User: The target is chemotaxis protein CheX from Rhodobacterales: MNNHFDLPERLNHQGARHLYAALLGMPPGDTTLNAGGVTFVGGLALQVLLSAAAQWRSRGFRFDCLTMSPAFTDDIARMGVDPKELREIGSHAADYSCH

The starting binder is a nanobody, numbered sequentially: QVQLVESGGGLVQAGDSLRLSCAASGRTSSDDVTGWFRQALGKEREFVAVIYLGVGLTYYTDSVKGRFTISRDNAKNTVYLQMNSLKPEDTAVYYCARVPYSRVGRFGSESSYDYWGQGTQVTVSS

Backbone model:
Amino acid sequence: MNNHFDLPERLNHQGARHLYAALLGMPPGDTTLNAGGVTFVGGLALQVLLSAAAQWRSRGFRFDCLTMSPAFTDDIARMGVDPKELREIGSHAADYSCH
Amino acid sequence: QVQLVESGGGLVQAGDSLRLSCAASGRTSSDDVTGWFRQALGKEREFVAVIYLGVGLTYYTDSVKGRFTISRDNAKNTVYLQMNSLKPEDTAVYYCARVPYSRVGRFGSESSYDYWGQGTQVTVSS
Repeated sequence: MNNHFDLPERLNHQGARHLYAALLGMPPGDTTLNAGGVTFVGGLALQVLLSAAAQWRSRGFRFDCLTMSPAFTDDIARMGVDPKELREIGSHAADYSCH
Repeated sequence: QVQLVESGGGLVQAGDSLRLSCAASGRTSSDDVTGWFRQALGKEREFVAVIYLGVGLTYYTDSVKGRFTISRDNAKNTVYLQMNSLKPEDTAVYYCARVPYSRVGRFGSESSYDYWGQGTQVTVSS
């Protein structure tokens, strides 16, 4: 099962709470999030994303936040997070060339 | 209480489009979750799509992804299901269902939802 959904435009407190609920509500499986429409990322939302990535990967599922908008990457970098932490890198052979 | 009324069903040919509406009334919240389910004759009701109304988060079952689009008009308290490229396999009674986002749990489970509409029939002939 491959889960795909688009992140909301604003990942503020409301966005983070709904994202958390949706992540709990989806069926188990590899998950891909489209961040192409995101214009703001708050600290709570980033914490939700990082926790989900760790949890999915610990259960053997891929967790990949694709199509990161410039605002998404800038906001998470401002909070000290490398975008690669939310991408599938290293243990996935297809990603070796992308670094 | 909350009342849900589906509309927009009908008889169409394969390849056609339909737009279903789910109008809600009563004590609703803009933070609710609305799901669409369908039940073909002789089969179990199955999940189709969901929208988290407060933020617009959506999810689709694999068989409709790319063909169906769920959307909302919060001012009208109405959720829509735009069904494009309809197939005979899409023939079913379509139901909308609603629950607060904090209680939904697994959004693909019909037991997660507090309120249900009466359903609207969609029939797709070849």

Reply: All the structures and binding effects discussed here are computed, not measured.

User: The binder's Asp31, in CDR1, hydrogen-bonds to target Gln14 and rests against His18. True or false: the D31Y variant binds less tightly than the starting design, our template.

Reply: True, it is predicted to bind far less tightly, and no reliable complex emerges. A bulky, neutral ring probably cannot replace the short carboxylate at this polar spot on the target's helix.

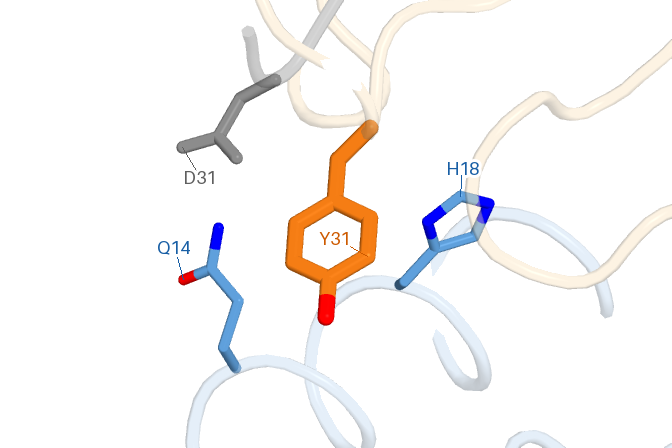
D31Y beside target Gln14 and His18, with the old side chain gray, the new one orange and target residues blue. In every panel, a dashed line is a polar contact in that particular model; a bond that most other predictions lack is treated as absent in the text.

User: Gly105, in the binder's CDR3, grazes target Ala21, Leu24 and Gly25. How would G105K change the interaction?

Reply: It would weaken it greatly, according to the prediction, leaving the binder's position uncertain. The loop may need glycine's flexibility, or may lack room for a long, charged side chain.

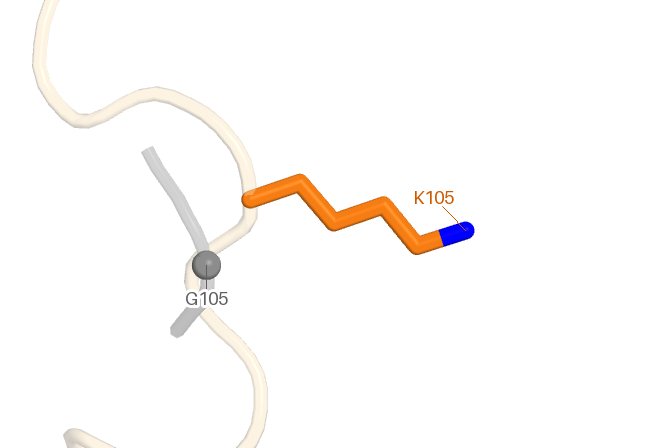
G105K, with no target residue near enough to be drawn.

User: Gain, loss or no change from D31E with G105S, which replace the same Gln14-bonding aspartate and the same glycine?

Reply: A large predicted loss. Glu31 keeps the contacts with target Gln14 and His18 and adds a salt bridge to Arg17. Ser105 no longer reaches Ala21, while binder Leu57 picks up Leu19. These contacts do not explain the drop, and neither substitution can be blamed separately.

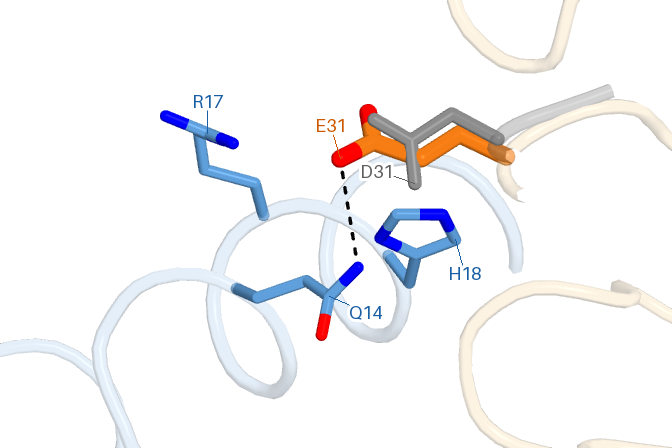
D31E with target Gln14, Arg17 and His18.

User: The binder's Tyr101, in CDR3, lies against target Arg17 and His18. Does Y101R make the binder less effective?

Reply: Yes, far less effective in the prediction, with no dependable docking. A positive charge next to the target's Arg17 is likely to be repelled.

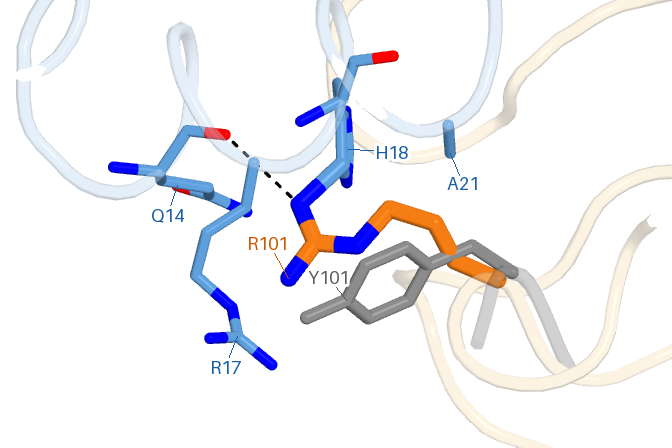
Y101R with target Gln14, Arg17, His18 and Ala21.

User: Leu57, in the binder's CDR2, nestles against target Phe5, Pro8 and His18. Is my colleague right that the L57S variant binds more poorly than the template?

Reply: Yes, predicted binding is much poorer, and the binder finds no convincing placement. Leucine spans a largely nonpolar patch between the target's strand and helix, which a small, polar serine would probably leave uncovered.

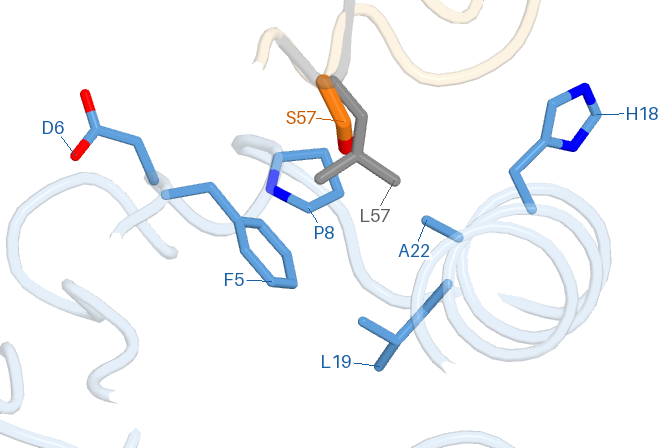
L57S overlaid on the template's pose, with target Phe5, Asp6, Pro8, His18, Leu19 and Ala22.

User: Nearby, binder Val55 touches target Gln14 and His18. True or false: the V55Y variant binds less tightly than the template.

Reply: True, by a wide margin in the computation, which yields no trustworthy arrangement. Tyrosine is probably too large for the space beside the helix.

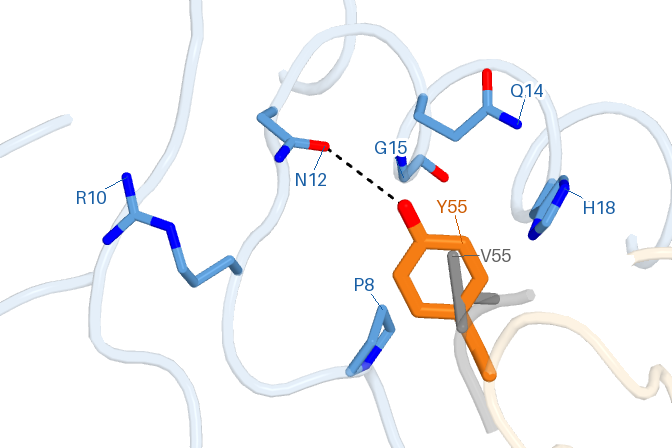
V55Y with target Pro8, Arg10, Asn12, Gln14, Gly15 and His18.

User: How would V55S, replacing that same valine against Gln14 and His18, change the interaction?

Reply: It is predicted to strengthen it, and this variant becomes the template. Ser55 sits against target Pro8 and His18 and hydrogen-bonds to the histidine. Elsewhere, binder Ser30 gains a hydrogen bond to Gln14, Asp31 a salt bridge to Arg17, and Leu57 a contact with Leu7. Asp31 stops packing against His18, Tyr52 against Ala21 and Tyr59 against Pro27. A small hydroxyl side chain seems to satisfy the histidine while letting the neighboring loops settle differently.

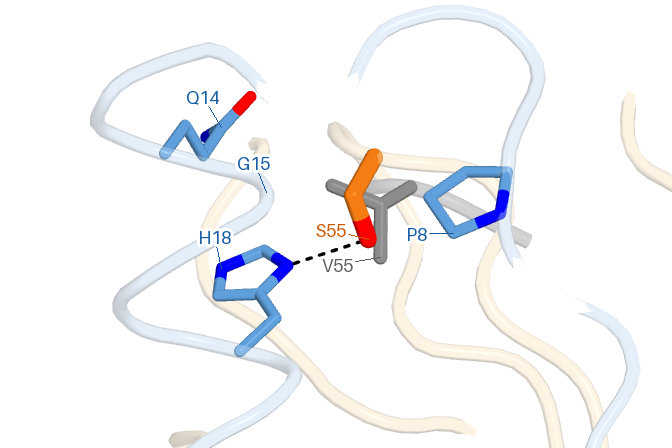
V55S with target Pro8, Gln14, Gly15 and His18.

User: In this template, binder Tyr101 hydrogen-bonds to target Arg17 and leans on Arg17, His18 and Ala21. Gain, loss or no change from Y101L?

Reply: A predicted gain, so Y101L joins V55S in the template. Leu101 keeps His18 and Ala21 but gives up Arg17, and binder Leu57 loses touch with Leu19. The tyrosine's hydrogen bond appears dispensable. A compact, nonpolar side chain may fit this face of the helix better, without the charge that arginine brings.

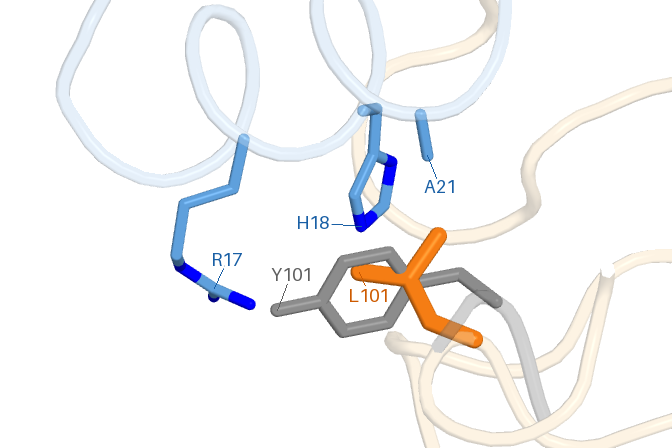
Y101L with target Arg17, His18 and Ala21.

User: Gly54, in the binder's CDR2, only brushes target Gln14 and His18. Does G54Q make the binder less effective?

Reply: Yes, it is predicted to be much less effective. Gln54 presses against target Gln14, and the backbone of binder Ser55 gains a hydrogen bond to His18, but Ser30 and Asp31 both lose their bonds to Gln14. The added side chain apparently crowds out CDR1.

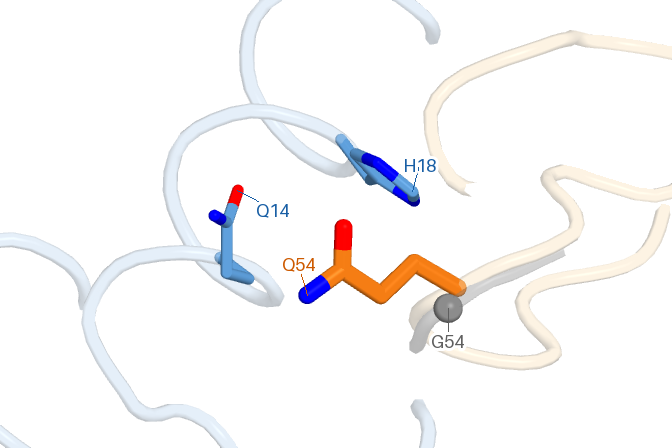
G54Q with target Gln14 and His18.

User: In CDR3, binder Arg106 skims target Gly25. Phe107 contacts Phe5, Ala22, Gly25 and Met26 and makes a backbone-to-backbone hydrogen bond with Gly25. My colleague thinks the variant with R106N and F107V binds more poorly than the template. Is that true?

Reply: No, it is predicted to bind more strongly, and both substitutions enter the template. Asn106 lightly touches target Gly25, Met26 and Pro27, Val107 only grazes Met26, and binder Tyr59 loses its hydrogen bond to Asn3. The thinner contacts do not account for the improvement, and the credit cannot be divided between the two.

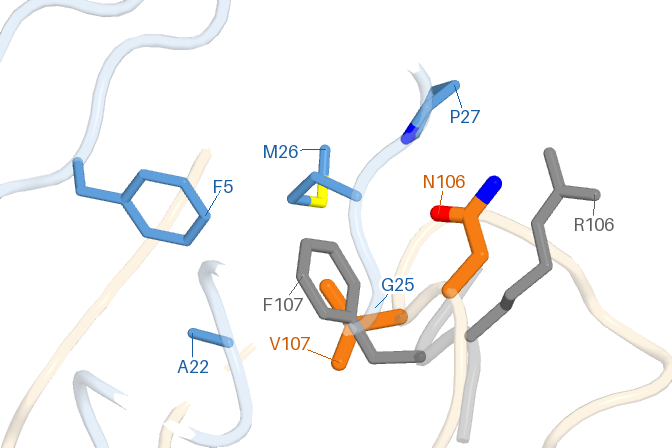
R106N and F107V with target Phe5, Ala22, Gly25, Met26 and Pro27.

User: The binder's Ser30 hydrogen-bonds to target Gln14. True or false: the S30T variant binds less tightly than the template.

Reply: False; predicted binding is roughly equal, and the template keeps serine. Thr30 preserves the bond to Gln14 and adds one through the backbone. Both residues offer a hydroxyl, which may be all this position needs.

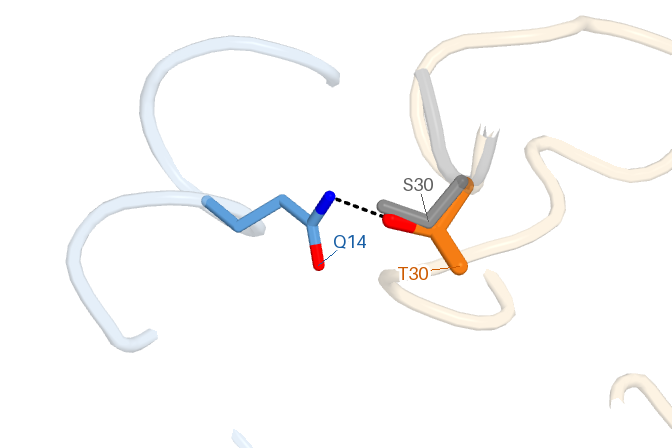
S30T with target Gln14.

User: Binder Leu57 now lies against target Phe5, Leu7, Pro8, His18 and Leu19, and Tyr59 against Asn3, His4, Phe5 and Met26. How would L57N with Y59F change the interaction?

Reply: It is expected to weaken it severely, and no credible complex forms. A polar asparagine in the nonpolar patch is a plausible cause, given the result with L57S. However, the loss of Tyr59's hydroxyl is not tested separately and could also matter.

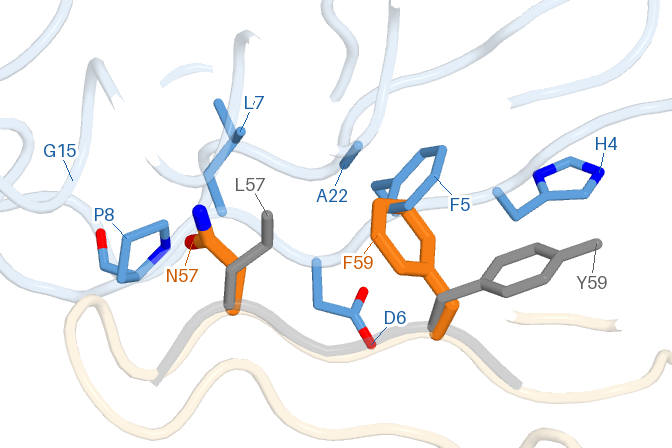
L57N and Y59F overlaid on the template's pose, with target His4, Phe5, Asp6, Leu7, Pro8, Gly15 and Ala22.

User: Binder Ser55 touches target Pro8 and hydrogen-bonds to His18. Gain, loss or no change from S55Y?

Reply: A large computed loss, with no settled binding mode. Tyrosine now fares badly here in two different templates. It has a hydroxyl too, but carries it on a ring that probably collides with the helix.

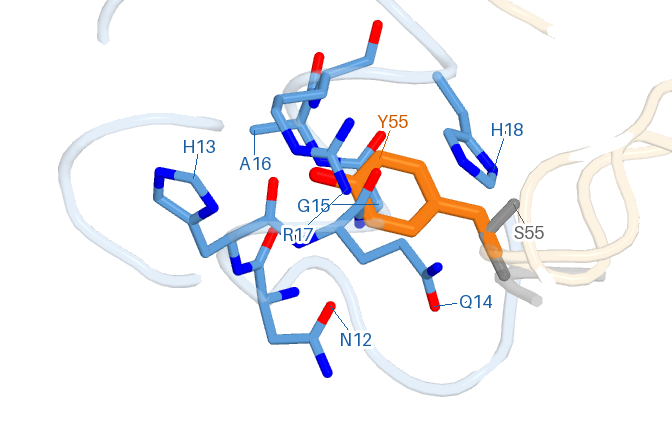
S55Y overlaid on the template's pose, with the target stretch from Asn12 to His18.

User: Does S55V, trading that serine and its His18 bond for the original valine, make the binder less effective?

Reply: Yes, far less effective by prediction. Val55 contacts target Pro8, Gln14, Gly15 and His18, but its side chain cannot hydrogen-bond. Binder Tyr59 regains its bond to Asn3, yet Ser30 loses Gln14, Leu57 loses His18 and Leu101 loses Ala21. The branched side chain seems to nudge the surrounding interface out of place, which supports the reading of V55S.

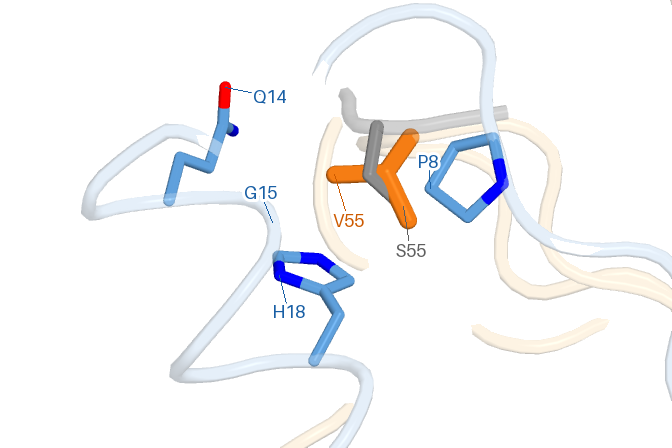
S55V with target Pro8, Gln14, Gly15 and His18.

User: Tyr52, in the binder's CDR2, rests on target His18 and Ala22, while Ser55 touches Pro8 and bonds to His18. Is my colleague right that the variant with Y52N and S55Y binds more poorly than the template?

Reply: Yes, modelled binding is much poorer, and the docking is unreliable. S55Y does that alone, so this variant says little about position 52, although asparagine would presumably cover less of the helix.

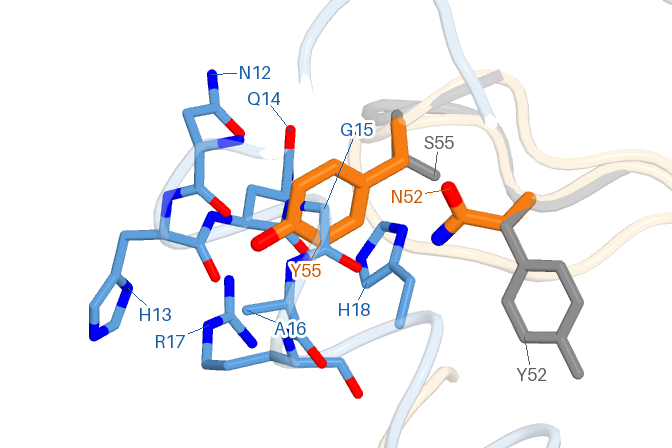
Y52N and S55Y overlaid on the template's pose, with the target stretch from Asn12 to His18.

User: Binder Asp31 now hydrogen-bonds to target Gln14 and His18 and forms a salt bridge with Arg17. True or false: the D31T variant binds less tightly than the template.

Reply: True, it is predicted to bind far less tightly, with no well-defined complex. Threonine, like tyrosine, lacks the charge to pair with Arg17. Glutamate has that charge but fares badly alongside G105S, so aspartate's length may matter as well.

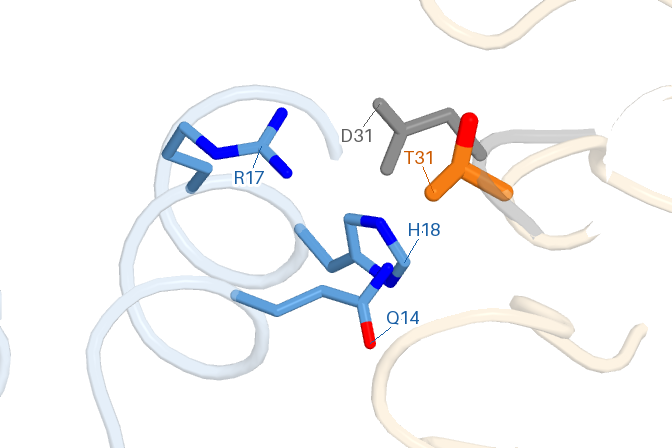
D31T overlaid on the template's pose, with target Gln14, Arg17 and His18.

User: The binder's Asn106 makes light contact with target Gly25, Met26 and Pro27. How would N106S change the interaction?

Reply: It is predicted to weaken it, though less severely than the other losses so far. Ser106 brushes only Gly25. Asparagine's longer reach toward the target's loop may be useful, even though its contacts are faint.

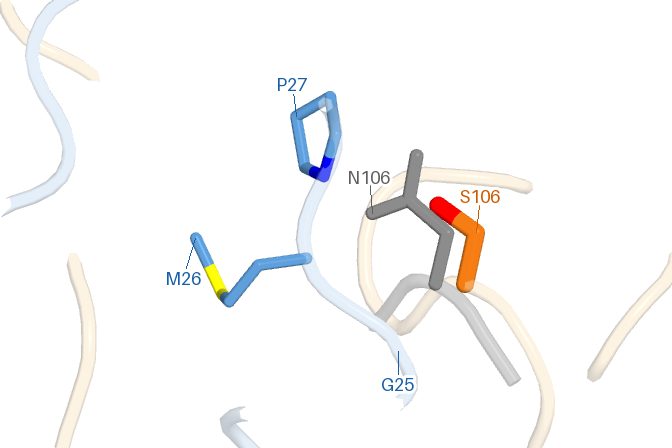
N106S with target Gly25, Met26 and Pro27.

User: Val104, in the binder's CDR3, just reaches target Ala21. Gain, loss or no change from V104L?

Reply: A large predicted loss. Despite being longer, Leu104 holds no consistent contact with the target. So small a change in contacts hardly explains the result; the branching of valine may help shape the loop.

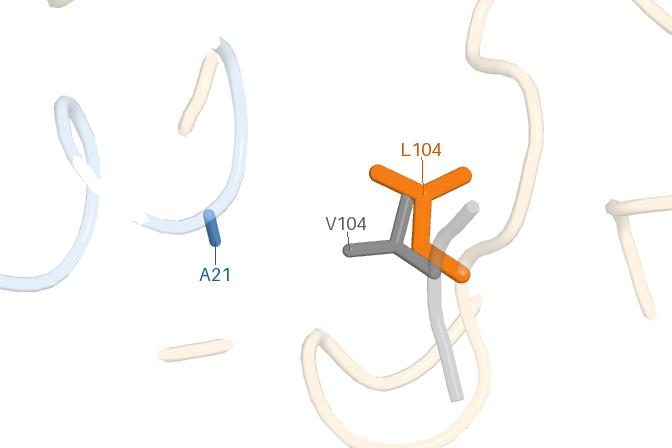
V104L with target Ala21.

User: Which design comes out best overall?

Reply: The template carrying V55S, Y101L, R106N and F107V. It is predicted to bind far better than the starting design, and its interface is modelled with confidence.

Its sequence is: QVQLVESGGGLVQAGDSLRLSCAASGRTSSDDVTGWFRQALGKEREFVAVIYLGSGLTYYTDSVKGRFTISRDNAKNTVYLQMNSLKPEDTAVYYCARVPLSRVGNVGSESSYDYWGQGTQVTVSS

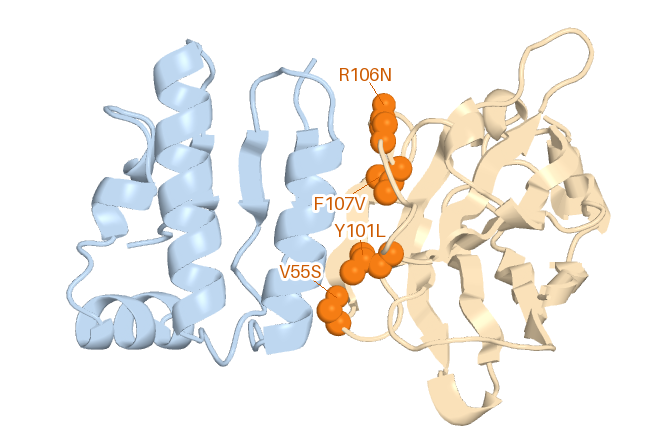
The final complex, with the target pale blue, the binder pale orange and the side chains that differ from the start as orange spheres.

User: What does this target want from a binder?

Reply: The predictions favor a close fit around the target's helix from Gln14 to Ala22, centered on His18. At its polar end they favor short, polar binder side chains: serine or threonine at 30 for Gln14, aspartate at 31 for Gln14, Arg17 and His18, and serine at 55 for His18. Farther along, they favor leucine at 101 against His18 and Ala21, while Tyr52 covers His18 and Ala22.

Beside the helix, they favor a nonpolar residue at 57, where leucine meets target Phe5, Leu7, Pro8, His18 and Leu19. The target's strand region adds further anchors: binder Thr58 pairs its backbone with that of Asp6, Tyr59 lies along Asn3 to Phe5 and Met26, and framework Lys65 hydrogen-bonds to His4. None of those three is tested alone. In CDR3, Asn106 with Val107 is preferred to the original, bulkier pair.

The predictions disfavor bulk at binder positions 54 and 55, a positive charge at 101, removal of the acid at 31 and polar residues at 57. They also favor leaving Val104 and Gly105 as they are, although both make little contact. Extra contacts alone are a poor guide here, since each improvement comes with smaller side chains.